The target is acylphosphatase from Pseudomonadota.

Target sequence: MIARRYRVSGRVQGVSFRAWLQDEARHAGLAGWCRNRLDGSVETVLCGGEGDVAAMAARLQQGPSHAKVEQVEDLGETDLVDGDFEIRPTG

Starting nanobody binder, numbered sequentially like the target: QVQLVESGGGLVQSGDSLRLSCTASGRISGAVELGWYRQAPGKRRELVADILITGIIDYADSVKGRFTISRDNTKDTVYLQMNSLKPEDTAVYYCNAAYEGSTPQYWGKGTQVTVSS

This is the structural model for those sequences.
């Protein structure tokens, strides 16, 4: 079990990115969260098996069909998260 | 502290429209995010729509083109216009307002929307 934090930059707000990510993460059995940031990015924590986290992190580059992901920045390990994959309010 | 009160829910038929309202006890013009979430029985809460302070609006794919979020800062009210309702839209709808600070977000108690086939 690991948890890693990412910042996704580009045209990633207003394109259903968070809803897409929540759906994909839930399907993959990952815990964590995502939220919009005021700088225009989406921040996410992916928590689960190392391979599952790595696979989901790779999918962040694609995003949903209307997104244009320019960068996925790996912000490193963070505290484990139990339970569901949530969309958190902007903070 | 801010209190949020939702209204406008009810029982309707498939294809009908409803307009939900969420009135805040404080100013919504300073909120960094205003949003609607929903939770169907036995399911997890999900985002329906939100408005960022930057003006960006987002929708869940399942409601895009049918629902419209809006706000009236003079009335401190957030709206969700729901058109072409489907049974899958049946849920309790919650209003959310997020602010900067130590208590950054507030939730309403929810309003029930039931769409019969």
């Amino acid at each position: 079990m690991i948890a890693r934090r990412y910042r996704v930059s580009g045209r990633v707000q207003g394109v259903s990115f968070r809803a897409w990510l929540q759906d994909e993460a839930r399907h993959a059995g990952l815990a964590g969260w995502c939220r919009n940031r005021l700088d225009g990015s989406v921040e996410t924590v992916l928590c689960g098996g190392e391979g599952d986290v790595a696979a989901m992190a790779a999918r962040l580059q694609q995003g949903p069909s209307h997104a244009k992901v320019e960068q996925v920045e790996d912000l490193g390990e963070t505290d484990l998260v139990d339970g569901d994959f949530e969309i958190r309010p902007t903070g | 502290q801010v209190q949020l009160v939702e209204s406008g829910g009810g029982l309707v038929q498939s294809g009908d429209s409803l307009r939900l309202s969420c009135t805040a006890s404080g100013r919504i013009s300073g909120a960094v995010e205003l949003g609607w979430y929903r939770q169907a029985p036995g399911k997890r809460r999900e985002l329906v729509a939100d408005i960022l302070i930057t003006g960006i609006i987002d929708y869940a794919d399942s409601v895009k083109g049918r629902f419209t979020i809006s706000r009236d800062n003079t009335k401190d009210t957030v709206y969700l216009q729901m058109n072409s309702l489907k049974p899958e839209d049946t849920a309790v709808y919650y209003c959310n307002a997020a602010y900067e600070g130590s208590t950054p977000q507030y939730w309403g108690k929810g309003t029930q929307v039931t769409v019969s086939s």

All structures and outcomes here are computed predictions, and none has been checked by experiment.

## Step 1: E33Y

Is E33Y, in the binder's CDR1, predicted to help binding, hinder it, or neither?

Result: A large predicted hindrance, so the starting design remains the reference. E33 forms a salt bridge with target R18, packs against target P89 and T90, and hydrogen-bonds to T90. Tyrosine removes the charge and adds bulk, and no reliable pose emerges.

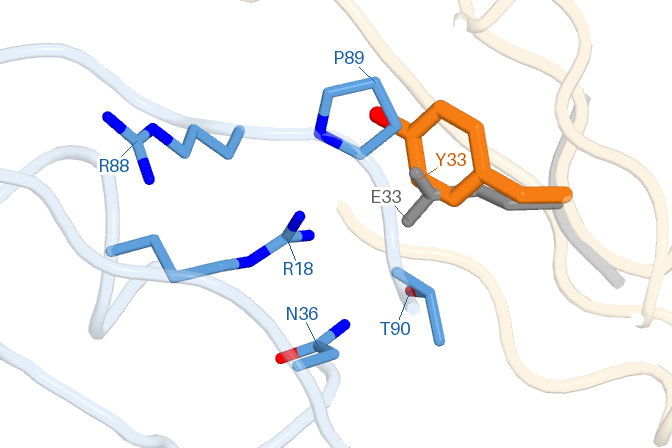
E33Y overlaid on the reference pose near target R18, P89 and T90, with the old side chain gray, the new one orange and target residues blue. Only one of the repeated predictions is pictured each time, with dashes for its possible hydrogen bonds; the text goes by what most predictions agree on, which may be fewer bonds.

## Step 2: I56F

Is modelled binding worse or better with I56F, in CDR2?

Result: Much worse. Isoleucine rests against target Q13, whereas the phenylalanine variant cannot be placed with confidence. A rigid aromatic ring may be too large for this spot.

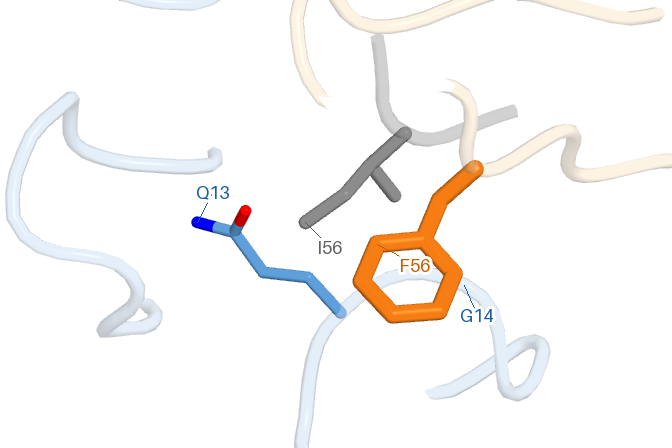
I56F beside target Q13 and G14.

## Step 3: Y59G

Should we expect Y59G, in CDR2, to boost binding?

Result: Yes, a boost is predicted, and this becomes the reference. Position 59 hydrogen-bonds to target S16 through its backbone, which glycine can still do. The neighbouring binder residue D58 gains a hydrogen bond to the backbone of target V15, perhaps because a more flexible chain lets it settle closer.

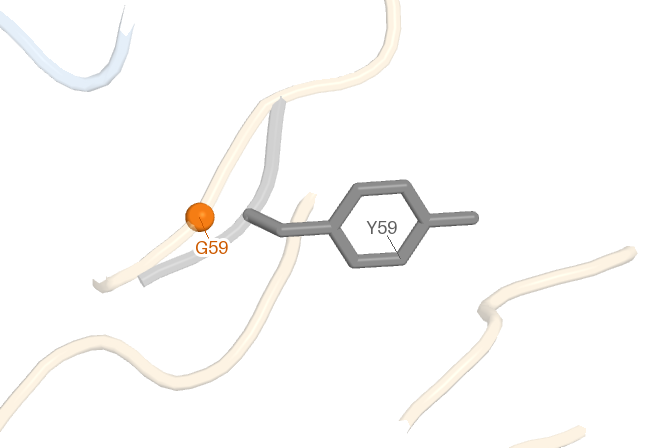
Y59G, with no target residue near enough to draw.

## Step 4: L52M/I56L

Does the CDR2 pair L52M/I56L weaken or strengthen the predicted association?

Result: It greatly strengthens it in the model, and both swaps join the reference. M52 keeps leucine's contact with target N36 and also reaches target T90. L56 lies against target G14 as well as Q13, while binder E33 loses its packing with target P89. Better-fitting nonpolar side chains may explain the gain, but neither swap can be credited alone.

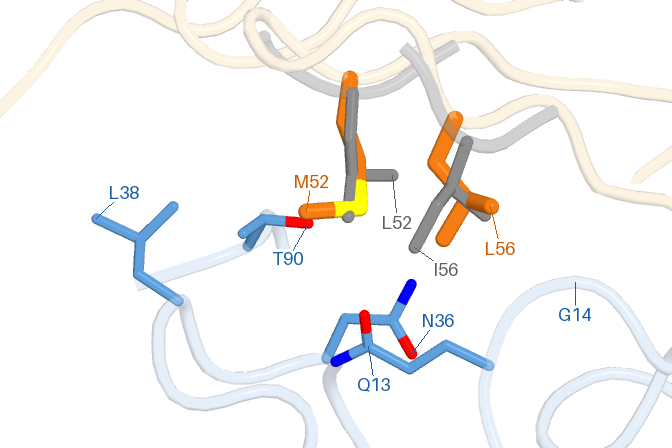
L52M/I56L with target Q13, G14, N36 and T90.

## Step 5: D50S/D58S

Is D50S/D58S, in CDR2, expected to keep, gain or lose binding?

Result: It is likely to lose a great deal. Both aspartates form salt bridges with target R18, and D58 also hydrogen-bonds to the target backbone at G14, V15 and S16. With two serines, the model finds no dependable pose. Lost negative charge is a plausible cause, though each swap's share is unknown.

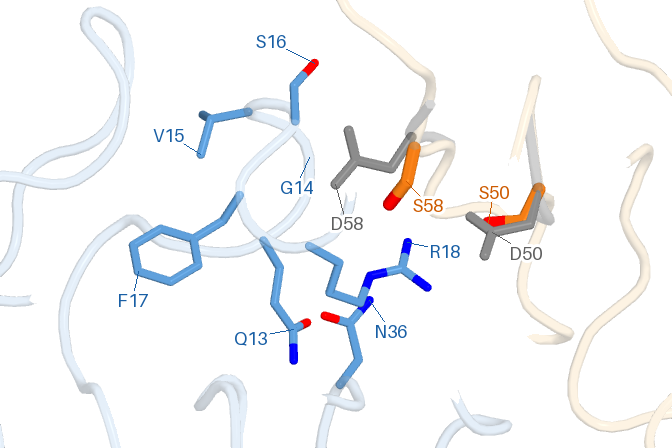
D50S/D58S overlaid on the reference pose near target G14, V15, S16 and R18.

## Step 6: L56A

What is the predicted verdict on L56A, in CDR2: help, hindrance or neither?

Result: A major hindrance in the model. Leucine covers target Q13 and G14, while alanine leaves the binder's placement uncertain. A methyl group is probably too short to supply that packing.

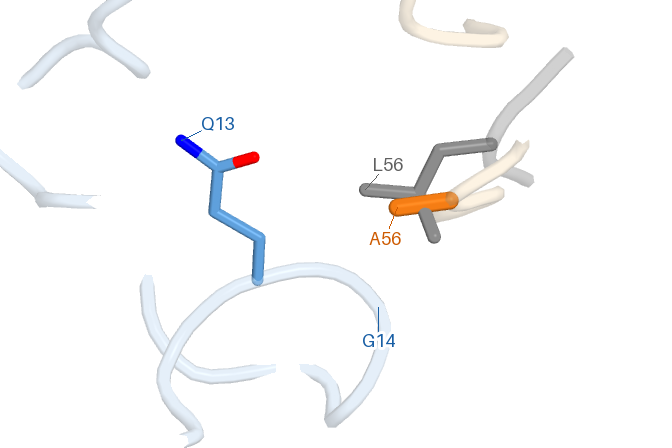
L56A next to target Q13 and G14.

## Step 7: D58Y

With D58Y in CDR2, is computed binding worse or better?

Result: Far worse. Tyrosine gives up the salt bridge to target R18 and the hydrogen bonds to the G14–S16 loop, resting on target A19 instead. The pose shifts: binder G59 loses its bond to target S16, and binder N96 meets target P89. A bulky neutral ring seems a poor substitute for a compact carboxylate.

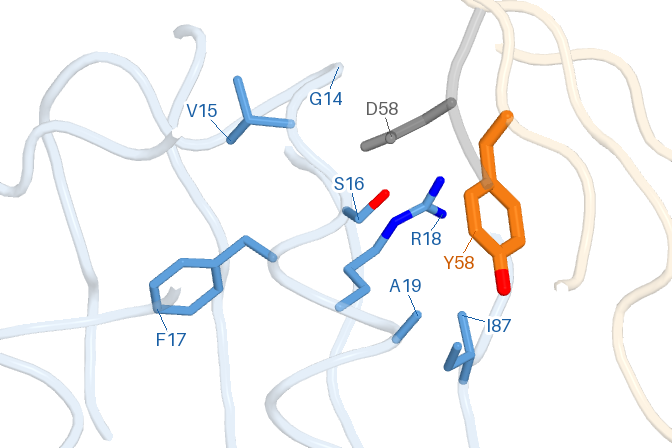
D58Y with the target stretch from G14 to A19.

## Step 8: E33D/D58G

Is a boost in binding expected from E33D/D58G, spanning CDR1 and CDR2?

Result: No, expect a steep decline. No trustworthy pose is found. D33 keeps the charge but may be too short to span target R18 and T90, while G58 has no side chain for R18 or the G14–S16 loop. Either swap could be responsible.

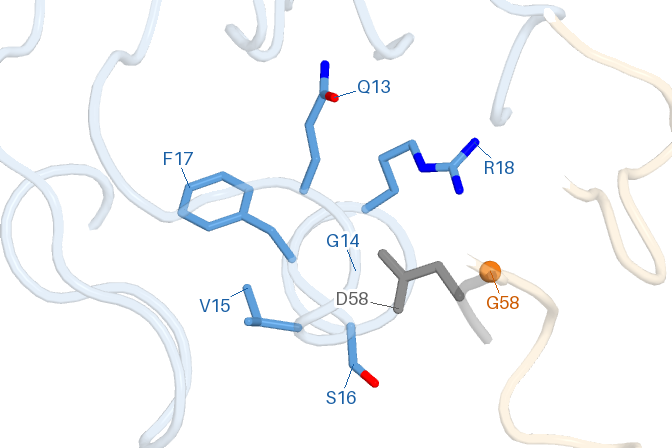
The D58G swap near target G14, V15, S16 and R18.

## Step 9: Q105F

In the model, does Q105F, in CDR3, weaken or strengthen the association?

Result: It strengthens the predicted association greatly, making this the reference. Glutamine touches only target P89, whereas phenylalanine packs against both R88 and P89. A flat aromatic face likely suits the proline ring and the nonpolar stem of the arginine.

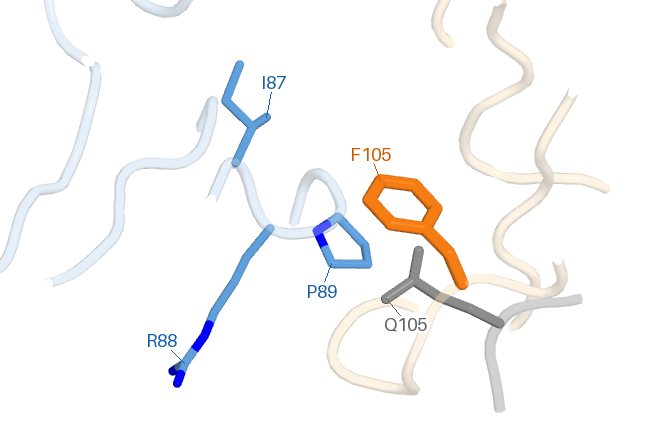
Q105F beside target R88 and P89.

## Step 10: L56N/F105Q

Would L56N/F105Q, in CDR2 and CDR3, be expected to keep, gain or lose binding?

Result: A heavy loss is predicted. N56 trades packing on target Q13 and G14 for a hydrogen bond to Q13, and Q105 retains target P89 but lets go of R88. Reversing step 9 could account for much of the drop, so asparagine's own effect is unclear.

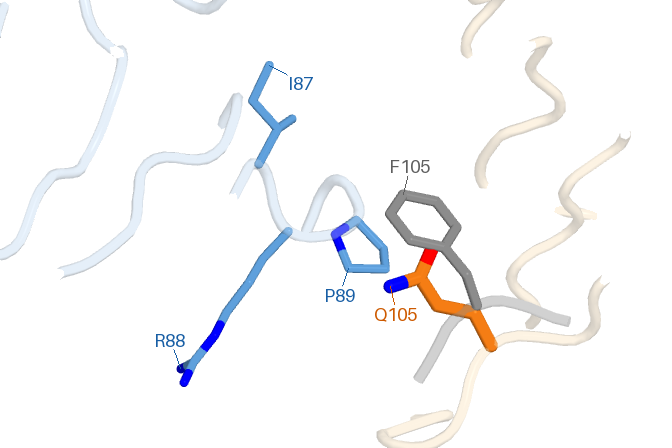
The F105Q swap beside target R88 and P89.

## Step 11: P104Y

Does P104Y, in CDR3, help predicted binding, hinder it, or neither?

Result: Neither, really, so the reference keeps proline. Both side chains only graze target P89, and binder V32 loses its contact with target T90 at no evident cost. Position 104 appears too peripheral for a larger ring to matter.

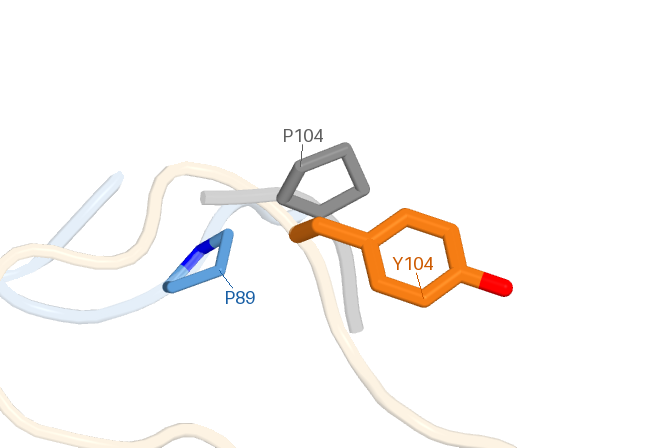
P104Y near target P89.

## Step 12: E33L

Is predicted binding worse or better with E33L, in CDR1?

Result: Much worse in the model, with no convincing pose. Leucine is close to glutamate in size but can neither pair with target R18 nor hydrogen-bond to target T90. Together with step 1, this suggests that the carboxylate itself matters.

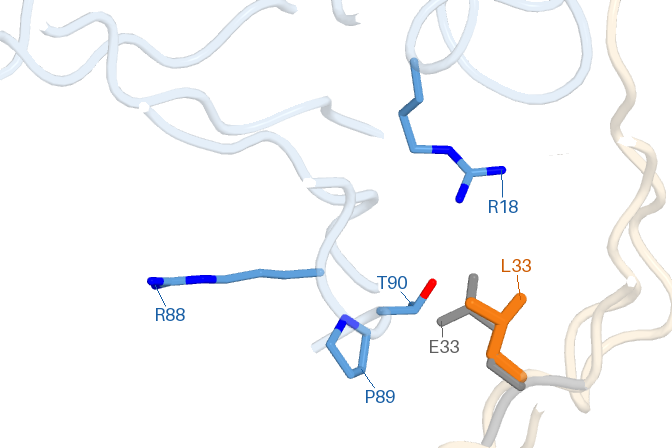
E33L overlaid on the reference pose near target R18 and T90.

## Step 13: D58I/G101Y

Should we expect D58I/G101Y, in CDR2 and CDR3, to boost binding?

Result: No, a sharp decline is predicted, and the binding arrangement becomes uncertain. Isoleucine cannot reproduce D58's polar bonds to target R18 and the G14–S16 loop. G101 only brushes target T90, and whether tyrosine there adds to the damage cannot be separated out.

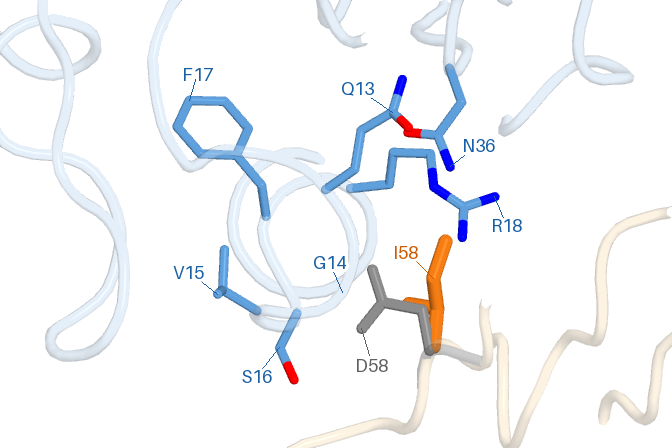
The D58I swap overlaid on the reference pose near target G14, V15, S16 and R18.

## Step 14: L56R

Does L56R, in CDR2, weaken or strengthen the computed association?

Result: It weakens it greatly in the model. Arginine still lies against target Q13 but loses G14. Alongside the phenylalanine and alanine variants, this suggests a preference for a medium-sized aliphatic side chain.

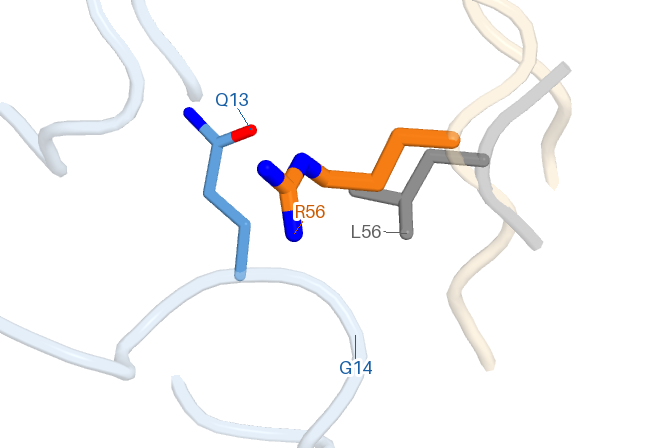
L56R beside target Q13 and G14.

## Step 15: P104I/F105Y

Is the CDR3 pair P104I/F105Y expected to keep, gain or lose binding?

Result: It is likely to keep it about level, and the reference stands. I104, like proline, hardly reaches target P89. Y105 preserves the packing on target R88 and P89 and adds a hydrogen bond to R88's backbone, while binder V32 loses contact with target T90. The extra bond brings no clear net gain in this pairing.

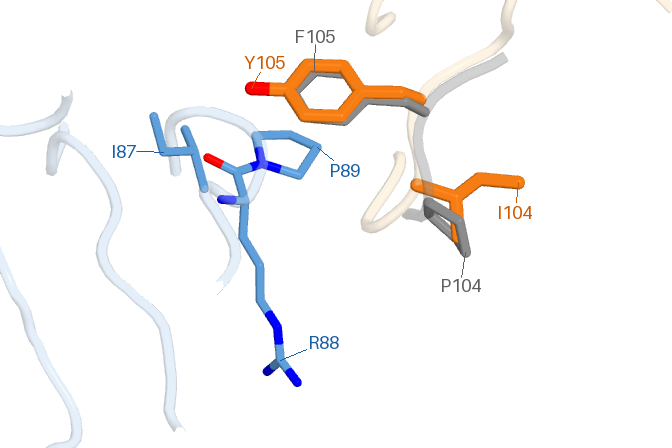
P104I/F105Y near target R88 and P89.

## Step 16: D58N/G59S

What is the predicted verdict on D58N/G59S, in CDR2: help, hindrance or neither?

Result: A large predicted hindrance. S59 keeps the backbone hydrogen bond to target S16, but N58 only skims target G14, V15, S16 and R18, where aspartate bonds to each. Asparagine has a similar shape, so lost charge is the likelier cause, though serine may contribute.

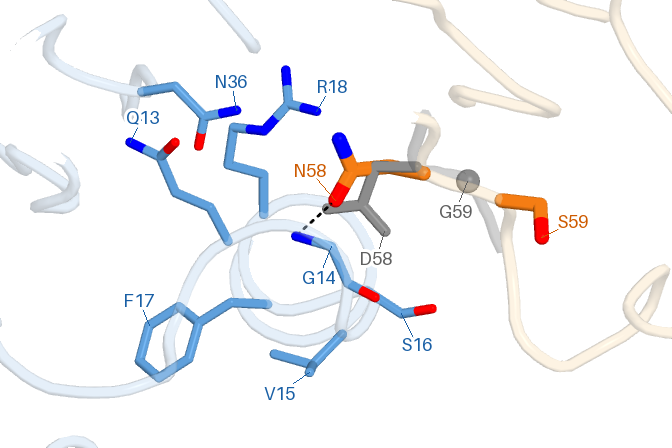
D58N/G59S near target G14, V15, S16 and R18.

## What this target wants

The best design is the step 9 reference, carrying L52M/I56L/Y59G/Q105F. It has a confidently modelled interface and is predicted to bind far better than the start.

Final sequence: QVQLVESGGGLVQSGDSLRLSCTASGRISGAVELGWYRQAPGKRRELVADIMITGLIDGADSVKGRFTISRDNTKDTVYLQMNSLKPEDTAVYYCNAAYEGSTPFYWGKGTQVTVSS

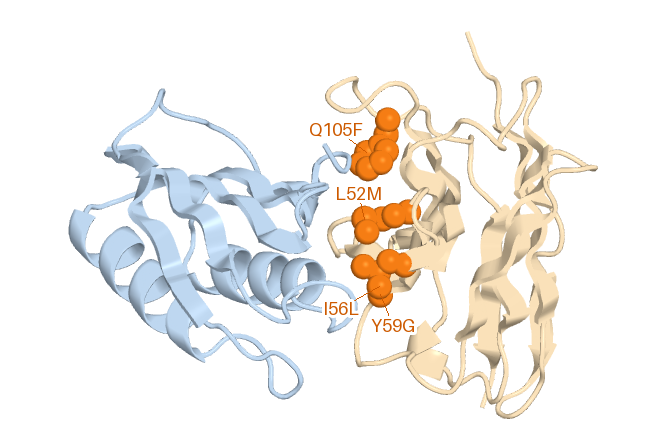
The final complex, with the target pale blue, the binder pale orange and the changed side chains as orange spheres.

The predictions favor an acidic cluster, binder E33, D50 and D58, around target R18. E33 also bonds to target T90, and D58 to the backbone of the target's G14–S16 loop. Every variant altering this cluster fares far worse, although D50 is never changed alone.

Around that core, they favor leucine at binder position 56 against target Q13 and G14, accompanied by methionine at 52 against target N36. Glycine is preferred to tyrosine at 59, and an aromatic ring at 105 suits target R88 and P89. Position 104 looks tolerant. The binder's framework adds contacts that no swap probes, including R44 with target D84, L47 with target I87 and D61 with target S16.

The changes to avoid, by these predictions, are neutralizing the acidic cluster, returning 105 to glutamine, and placing a tiny, aromatic or positively charged side chain at 56.